# Side-chain replacements in a minibinder against a Flavobacteriales protein

The target was the carboxypeptidase regulatory-like domain-containing protein from a Flavobacteriales bacterium.

Target sequence: MPRTAHLLAALAACLVPYAATQADPPPAPLASGTVELIGWLHVEALSFDQATVEVRVGGSVHTATVSRTGRFDVLLPADAEVLMRFEHPGHLSKEVVVDTHHAHLGPGGKGHRQLRMGVVLELEKRMGGLAYAGPVGRLTFDAQGGCLAVEHDRRMAPARRNKAIVF

Starting binder: GKLSMQVPESSLKRAKKLLGQLLEKTFGEDGLPVFVRYINKNGIVTVIIEAADDADDEEIEDLSDILERISLMVSYEDEDNFFVEESDN

Here is the predicted structure of the unmutated complex.
């Protein structure tokens, strides 16, 4: 099929922003405060053809592929709480929360933020039956000046724990 | 063309190892022929890589991705989680 049908879908996407009534109060223009993540997955075998990056915003899920060099490039909307999930068969998946609220407050009046990110996935078999207790991190932009803040959560819990000891 | 990355001298050994592994994994046993030079100024090493004259656009793009990946990874070593920094444009 010609790529002309793709352009028609893009025009329909332009109409959707008008139909999707802005939240209260109206936010800054949509170009302001968007966040691009350019990143690389790392796995011990350096094989990335089965790796995926899922981006969840509200009820919508988008999946990005990882290039043969491990690169991914995703664009996150402004004023959203985003859950990113990094997957590779045989590895423990990792999740990172990205909250783009206040990203528009960044220096210089730039409408667009660009972050570089690296994610290391560990083989499940090396983790001794442990799994991550939740998202391994949270990226936020502070309300005072839009400075990037990164919170790590390294908690793990037994994935195979079959009993809680109750006293 | 010519591509380059900068790494701290203290990270150069790790950067060379990653470069060798990624080149072999991405381009295979026959590989992409490259010429590599190292220029050290005040503890910052510029790694200059020139691909073979017949390298295609995809190979050059992959090589660029490899260099950018190494530059980021040698700056951050938290293998239990993730690392992130904001880019300048």
């Amino acid at each position: 099929m010609p790529r002309t049908a793709h352009l028609l879908a893009a025009l329909a996407a332009c109409l959707v922003p008008y139909a999707a009534t802005q939240a209260d109060p109206p936010p800054a223009p949509l170009a302001s405060g968007t966040v691009e993540l350019i990143g690389w997955l790392h796995v011990e075998a350096l094989s990335f053809d089965q790796a995926t990056v899922e981006v969840r915003v509200g009820g919508s899920v988008h999946t990005a592929t990882v290039s043969r060099t491990g690169r991914f490039d995703v664009l996150l909307p402004a004023d959203a709480e985003v859950l990113m999930r990094f997957e590779h068969p045989g590895h423990l998946s990792k999740e990172v929360v990205v909250d783009t609220h206040h990203a528009h407050l960044g220096p210089g009046g730039k409408g667009h933020r660009q972050l570089r990110m690296g994610v290391v996935l560990e083989l499940e078999k090396r983790m001794g039956g442990l799994a991550y207790a939740g998202p391994v991190g949270r990226l936020t932009f502070d309300a005072q000046g839009g400075c990037l803040a990164v919170e790590h959560d390294r908690r793990m819990a037994p994935a195979r724990r079959n009993k809680a000891i109750v006293f | 063309g010519k591509l380059s990355m900068q790494v701290p001298e203290s990270s150069l050994k790790r950067a060379k190892k990653l470069l060798g592994q990624l080149l072999e994994k991405t381009f295979g046993e026959d590989g992409l022929p490259v010429f590599v030079r190292y220029i050290n100024k005040n503890g910052i090493v510029t790694v200059i890589i020139e691909a073979a004259d017949d390298a295609d656009d995809e190979e050059i793009e992959d090589l660029s991705d490899i260099l950018e990946r190494i530059s980021l990874m040698v700056s951050y070593e938290d293998e239990d989680n993730f690392f992130v920094e904001e880019s300048d444009n």

All structures and effects were computed rather than measured, with each outcome drawn from a comparison of predicted interfaces.

## The loops flanking the binder's fourth strand

In round 1, the replacement S87G was predicted to be tolerated, with no clear gain over the starting design, which remained the incumbent. Glycine gave up serine's packing against target Q114 and R116 but kept the backbone hydrogen bond to Q114. The main chain therefore seemed to matter more here than the side chain.

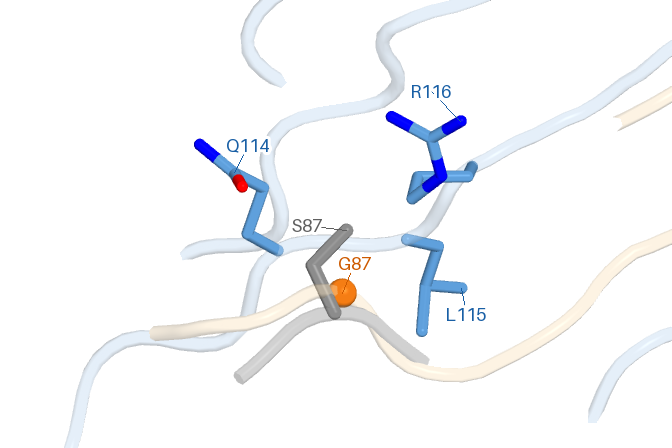
S87G beside target Q114, L115 and R116, with the old side chain in gray, the new one in orange and target residues in blue. These views use one predicted model apiece and draw its polar contacts as dashes; only those that persist from model to model count as bonds in the text.

Round 2 tested N81L, which was also predicted to be neutral and was not kept. Leucine preserved the backbone hydrogen bond to target K94 and the contact with V136, and additionally reached Y132 and R154. Binder T26 meanwhile lost touch with target R68. The wider reach of this loop residue brought no net benefit.

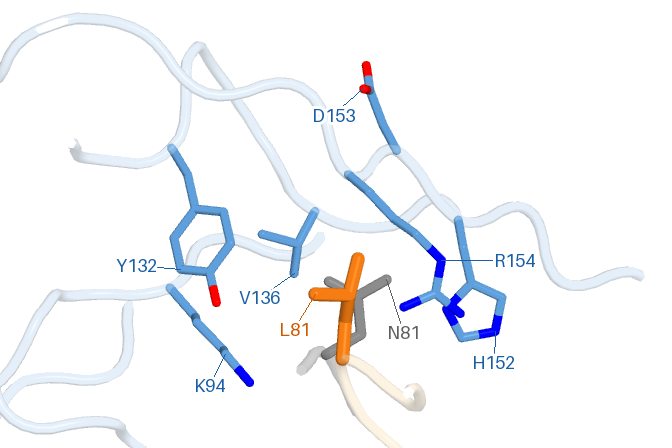
N81L near target K94, Y132, V136 and R154.

## The second helix and fourth strand

R69F, in round 3, was predicted to be advantageous and became the incumbent. In the binder's second helix, arginine had lain against target W40, H42 and F48, hydrogen bonding to H42 and to the backbones of L41 and T69. Phenylalanine gave up those bonds but kept the packing and extended it to L41. Binder L22 also gained contact with target F48, and binder M73 with target W40. This largely aromatic patch apparently suited a nonpolar ring better than a charged group that is costly to remove from water.

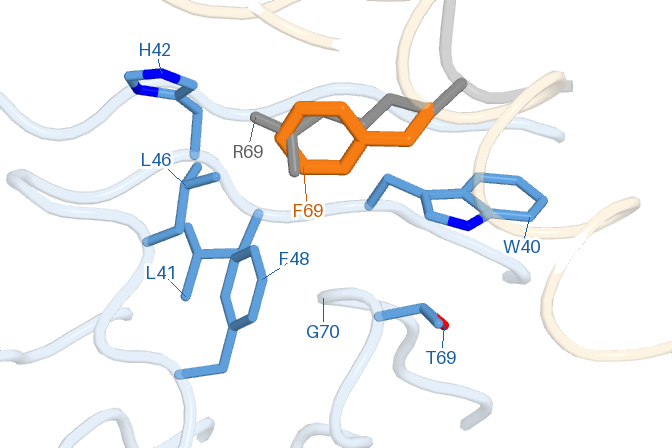
R69F against target W40, L41, H42 and F48.

The prediction for V84F in round 4 was that it would be tolerated without advantage, so valine stayed. From the fourth strand, valine had touched target L115, M117, L139 and V150. The ring exchanged L115 for L37, V96 and V98, while binder F82 lost its contact with target M117. This hydrophobic groove seemed able to accommodate more bulk without rewarding it.

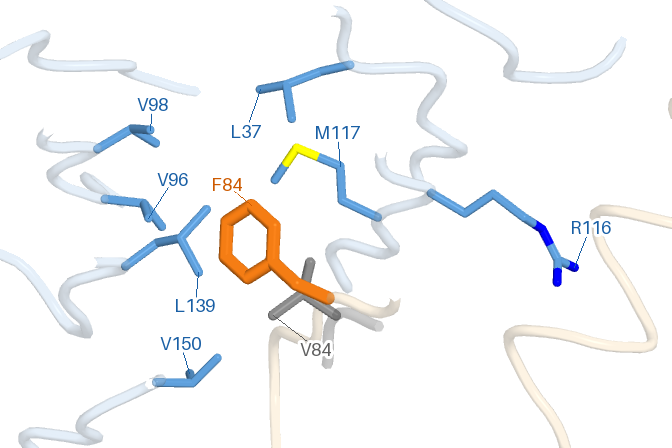
V84F among target L37, V96, V98, M117, L139 and V150.

Round 5 combined Q21S, N81V and V84W, a set that was predicted to be damaging and was discarded. The binder shifted on the target. W84 left the hydrophobic groove and instead packed on target R116 and paired with its backbone. V81 lost the bond to target K94, touching V96 and bonding through its backbone to H152, while S21, like the glutamine before it, only grazed target L46. Tryptophan may have been too large for the groove, but no replacement was isolated.

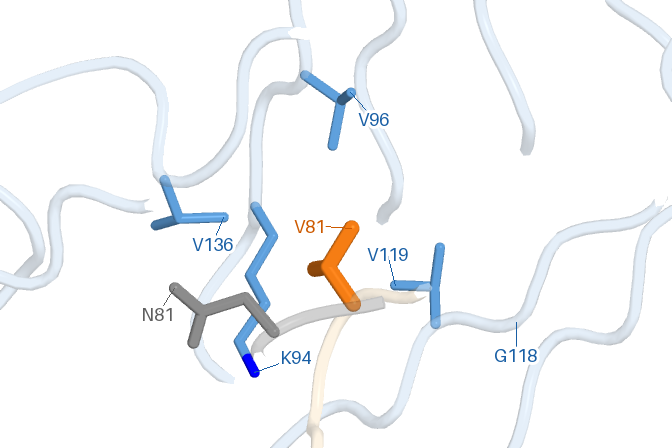
N81V near target K94, V96 and V136, with the old binder laid onto the new pose.

Together, E61R, F69L and Y76L were predicted to be damaging in round 6, and the incumbent stood. Binder position 61 had no stable contact with either side chain, and L76 touched target V120 as tyrosine had. L69 retained target W40, H42 and F48 but lost L41, and binder M73 came away from W40. Thinner packing on the aromatic patch was a plausible cause, although this round alone could not establish it.

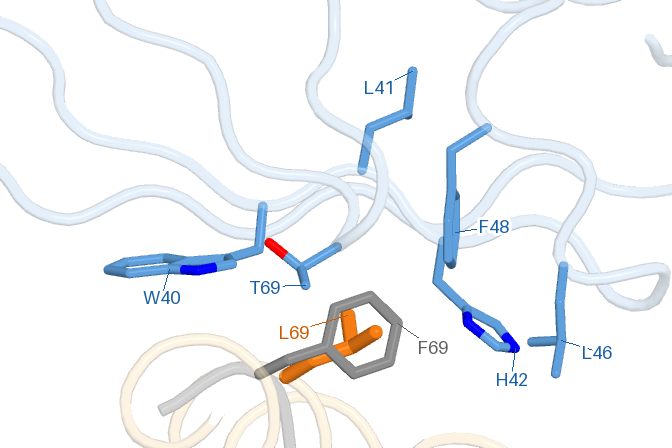
F69L beside target W40, L41, H42 and F48.

Round 7 made F69L alone, and the predicted damage was large. Leucine touched only target W40 and F48, losing L41 and H42. Binder M73 again left target W40, and binder L72 left target R116. Hydrophobicity alone thus appeared insufficient at position 69, where a flat ring could span more of the patch. The contacts did not clearly explain why the preceding triple replacement had suffered less.

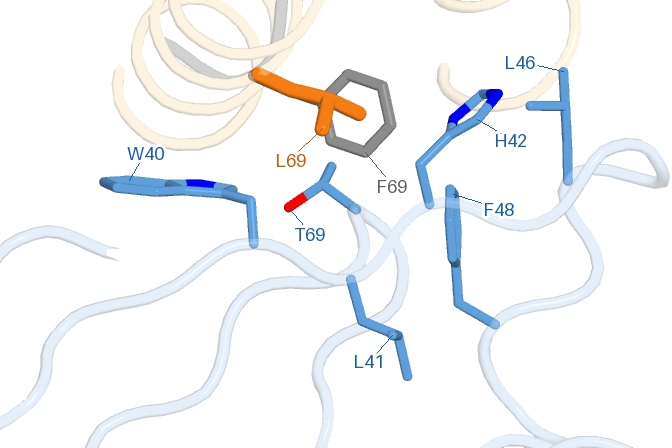
F69L as a single replacement, with target W40, L41, H42 and F48.

F82L proved tolerated in the round 8 prediction, though it did not displace the incumbent. Phenylalanine had been surrounded by target V96, M117, V119, V136, G137, L139, V150 and H152, whereas leucine kept only V96 and M117. The contacts did not explain why so much packing could be lost at so little cost.

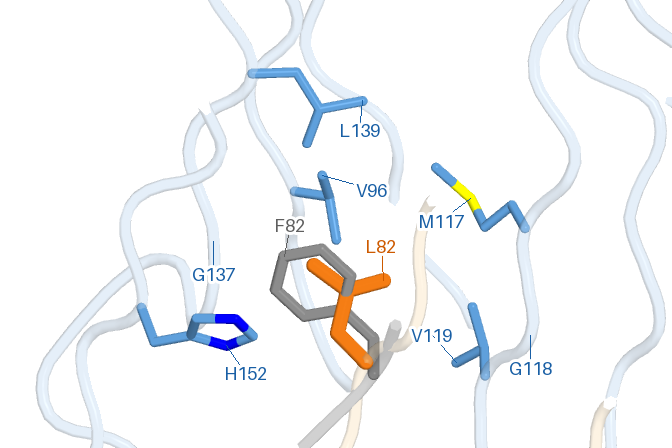
F82L among target V96, M117, V119, G137, L139 and H152.

In round 9, E79W was predicted to be damaging and was dropped. The binder's loop glutamate had made a backbone hydrogen bond to target R154, and tryptophan instead lay on target G118, V119 and V120. Binder Y76 lost its contact with V120, and binder F69 lost target F48. The bulky indole may have gained its place by disturbing existing packing.

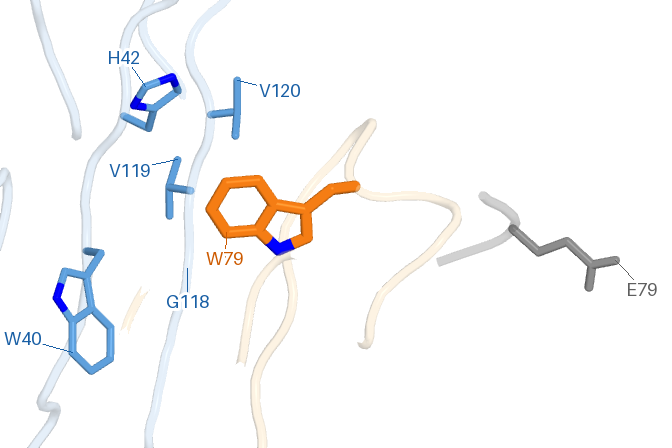
E79W near target G118, V119 and V120, with the old binder laid onto the new pose.

## The helical face

A damaging effect was predicted for F69Q in round 10, so phenylalanine was retained. Glutamine restored the hydrogen bonds to the backbones of target L41 and T69 that arginine had once made, but it packed only against W40. Binder M73 also lost W40. As in round 3, polar bonds at this position seemed a poor substitute for broad ring packing.

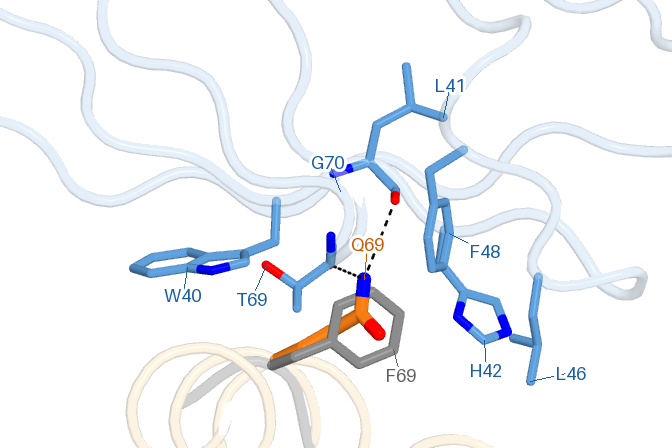
F69Q beside target W40, L41, H42, F48 and T69.

Round 11 introduced L3I, R14K and T26K, which were jointly predicted to be severely damaging and were rejected. Binder positions 3 and 14 had no lasting target contact before or after. In the first helix, K26 traded threonine's packing on target R68 for a hydrogen bond to its backbone. Binder E58 gained a salt bridge to that arginine, but binder L22 and F69 both lost target F48. The helices may have settled less favorably on the aromatic patch, though the responsible replacement could not be identified.

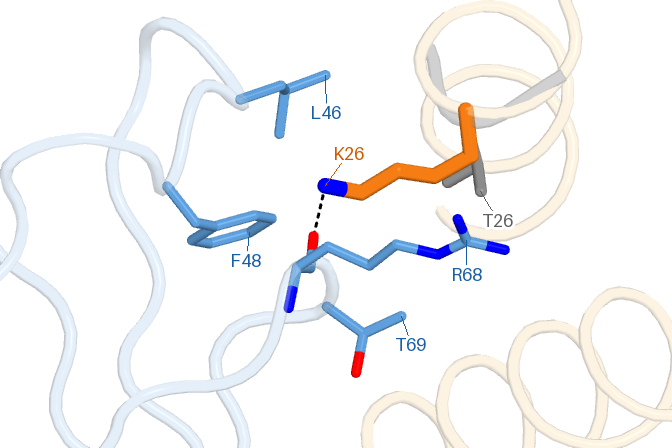
T26K near target F48, R68 and T69, with the old binder laid onto the new pose.

T26D, E61Q and F69Y made up round 12 and were predicted to be damaging, leaving the incumbent in place. D26 only brushed target R68 and T69, forming no salt bridge despite its charge, and Q61 remained without a stable partner. Y69 packed on target W40, H42 and F48 and hydrogen bonded to H42, but lost L41. Either the looser contact at 26 or the added hydroxyl at 69 could have contributed.

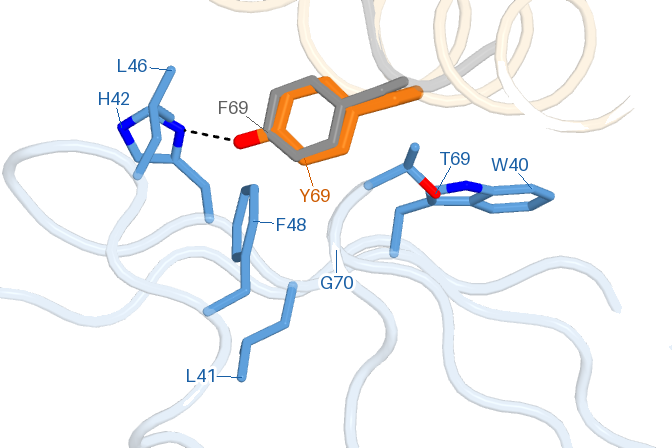
F69Y against target W40, L41, H42 and F48.

For M73L in round 13, the prediction was again damaging, and by a wide margin, so methionine stayed. It had reached both target W40 and H42 from one helical turn beyond binder F69, whereas leucine touched only H42. The shorter, branched side chain probably could not cover the tryptophan.

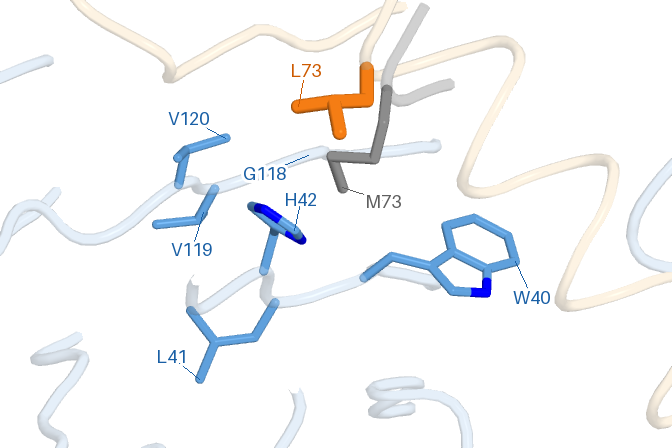
M73L beside target W40 and H42.

Round 14 brought together L3F, L18Y and F69Y, which were predicted to be damaging and were not carried forward. F3 made no consistent target contact, and Y18 packed against target H42, which leucine had only skimmed. Y69 again bonded to H42 and kept W40, but lost both L41 and F48. Both sets containing Y69 had thus fallen short, which cast doubt on tyrosine without isolating its effect.

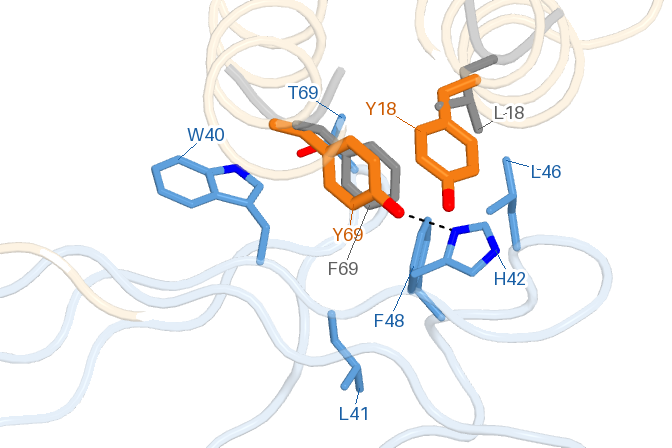
F69Y and L18Y around target W40, H42 and F48.

M73F was predicted to be advantageous in round 15 and joined R69F in the incumbent. The ring kept methionine's contacts with target W40 and H42 and extended to G118, V119 and V120. Glycine's lack of a side chain leaves a flat surface that a ring can cover. Together with the leucine result, this suggested that position 73 needed the reach to cover W40 and benefited from bridging to the neighboring target strand.

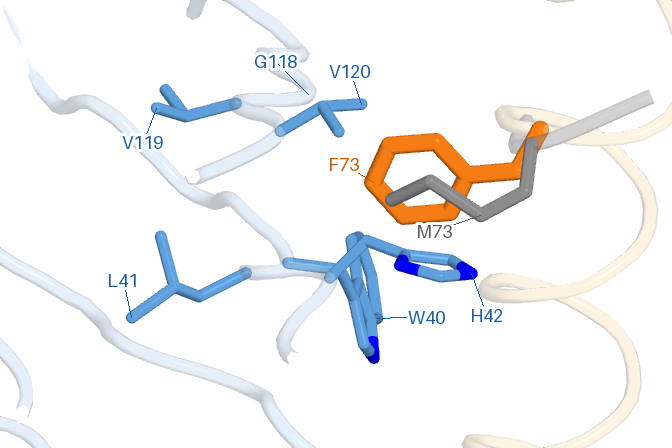
M73F against target W40, H42, G118, V119 and V120.

## The margins of the helix and strand

In round 16, the combination of D65S, F83M and E86Y was predicted to be advantageous and was adopted. S65 gave up aspartate's salt bridge to target R71, kept the backbone bond to W40, and added side-chain hydrogen bonds to target W40 and T69. M83 preserved backbone pairing with target G118 but no longer packed on it. Y86 replaced glutamate's salt bridge to target R113 with a hydrogen bond, kept L115, and both packed on L148 and bonded to its backbone. Closely fitted neutral groups may have outweighed the lost salt bridges, but credit could not be assigned to any one replacement.

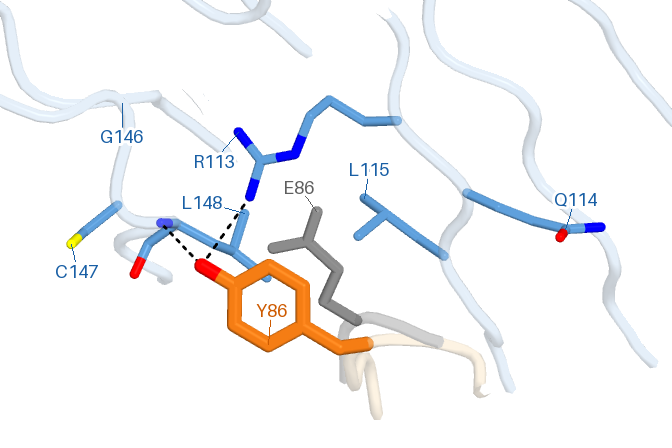
E86Y near target R113, L115 and L148.

## The resulting interface

The best design carried D65S, R69F, M73F, F83M and E86Y. It was predicted to be far better than the starting binder, and its interface was modelled with confidence.

Final binder: GKLSMQVPESSLKRAKKLLGQLLEKTFGEDGLPVFVRYINKNGIVTVIIEAADDADDEEIEDLSSILEFISLFVSYEDEDNFMVEYSDN

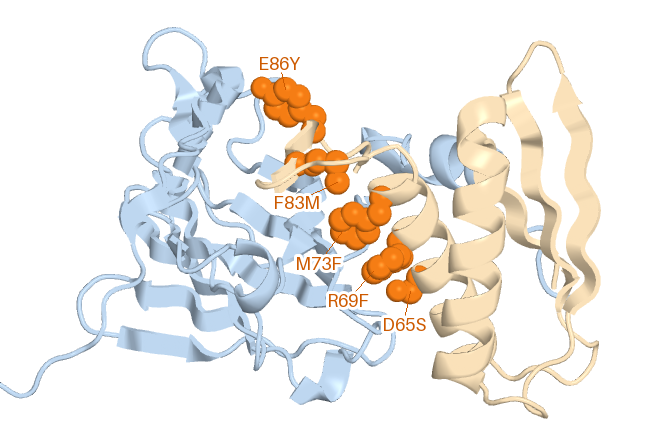
The final complex, with the target in pale blue, the binder in pale orange and side chains that differ from the start as orange spheres.

The predictions favored, most clearly, phenylalanine at binder positions 69 and 73, covering the target's W40, H42 and F48 patch and continuing onto G118 to V120. They also favored serine at 65, methionine at 83 and tyrosine at 86, though only as a set.

The best design held its fourth strand and the adjoining loop against the backbones of target G118, R116 and Q114 through binder residues 83, 85 and 87. Nonpolar side chains at binder positions 82 and 84 occupied the adjacent groove, with phenylalanine or leucine acceptable at 82 and valine or phenylalanine at 84. The side chains at 81 and 87 mattered little in the single replacements tested.

The predictions disfavored leucine at 69 or 73, arginine or glutamine at 69, and tryptophan at 79. Tyrosine at 69, tryptophan at 84 and charged residues at 26 appeared only in damaging combinations and warranted caution. Overall, they favored continuous aromatic packing around target W40 over additional polar bonds from position 69.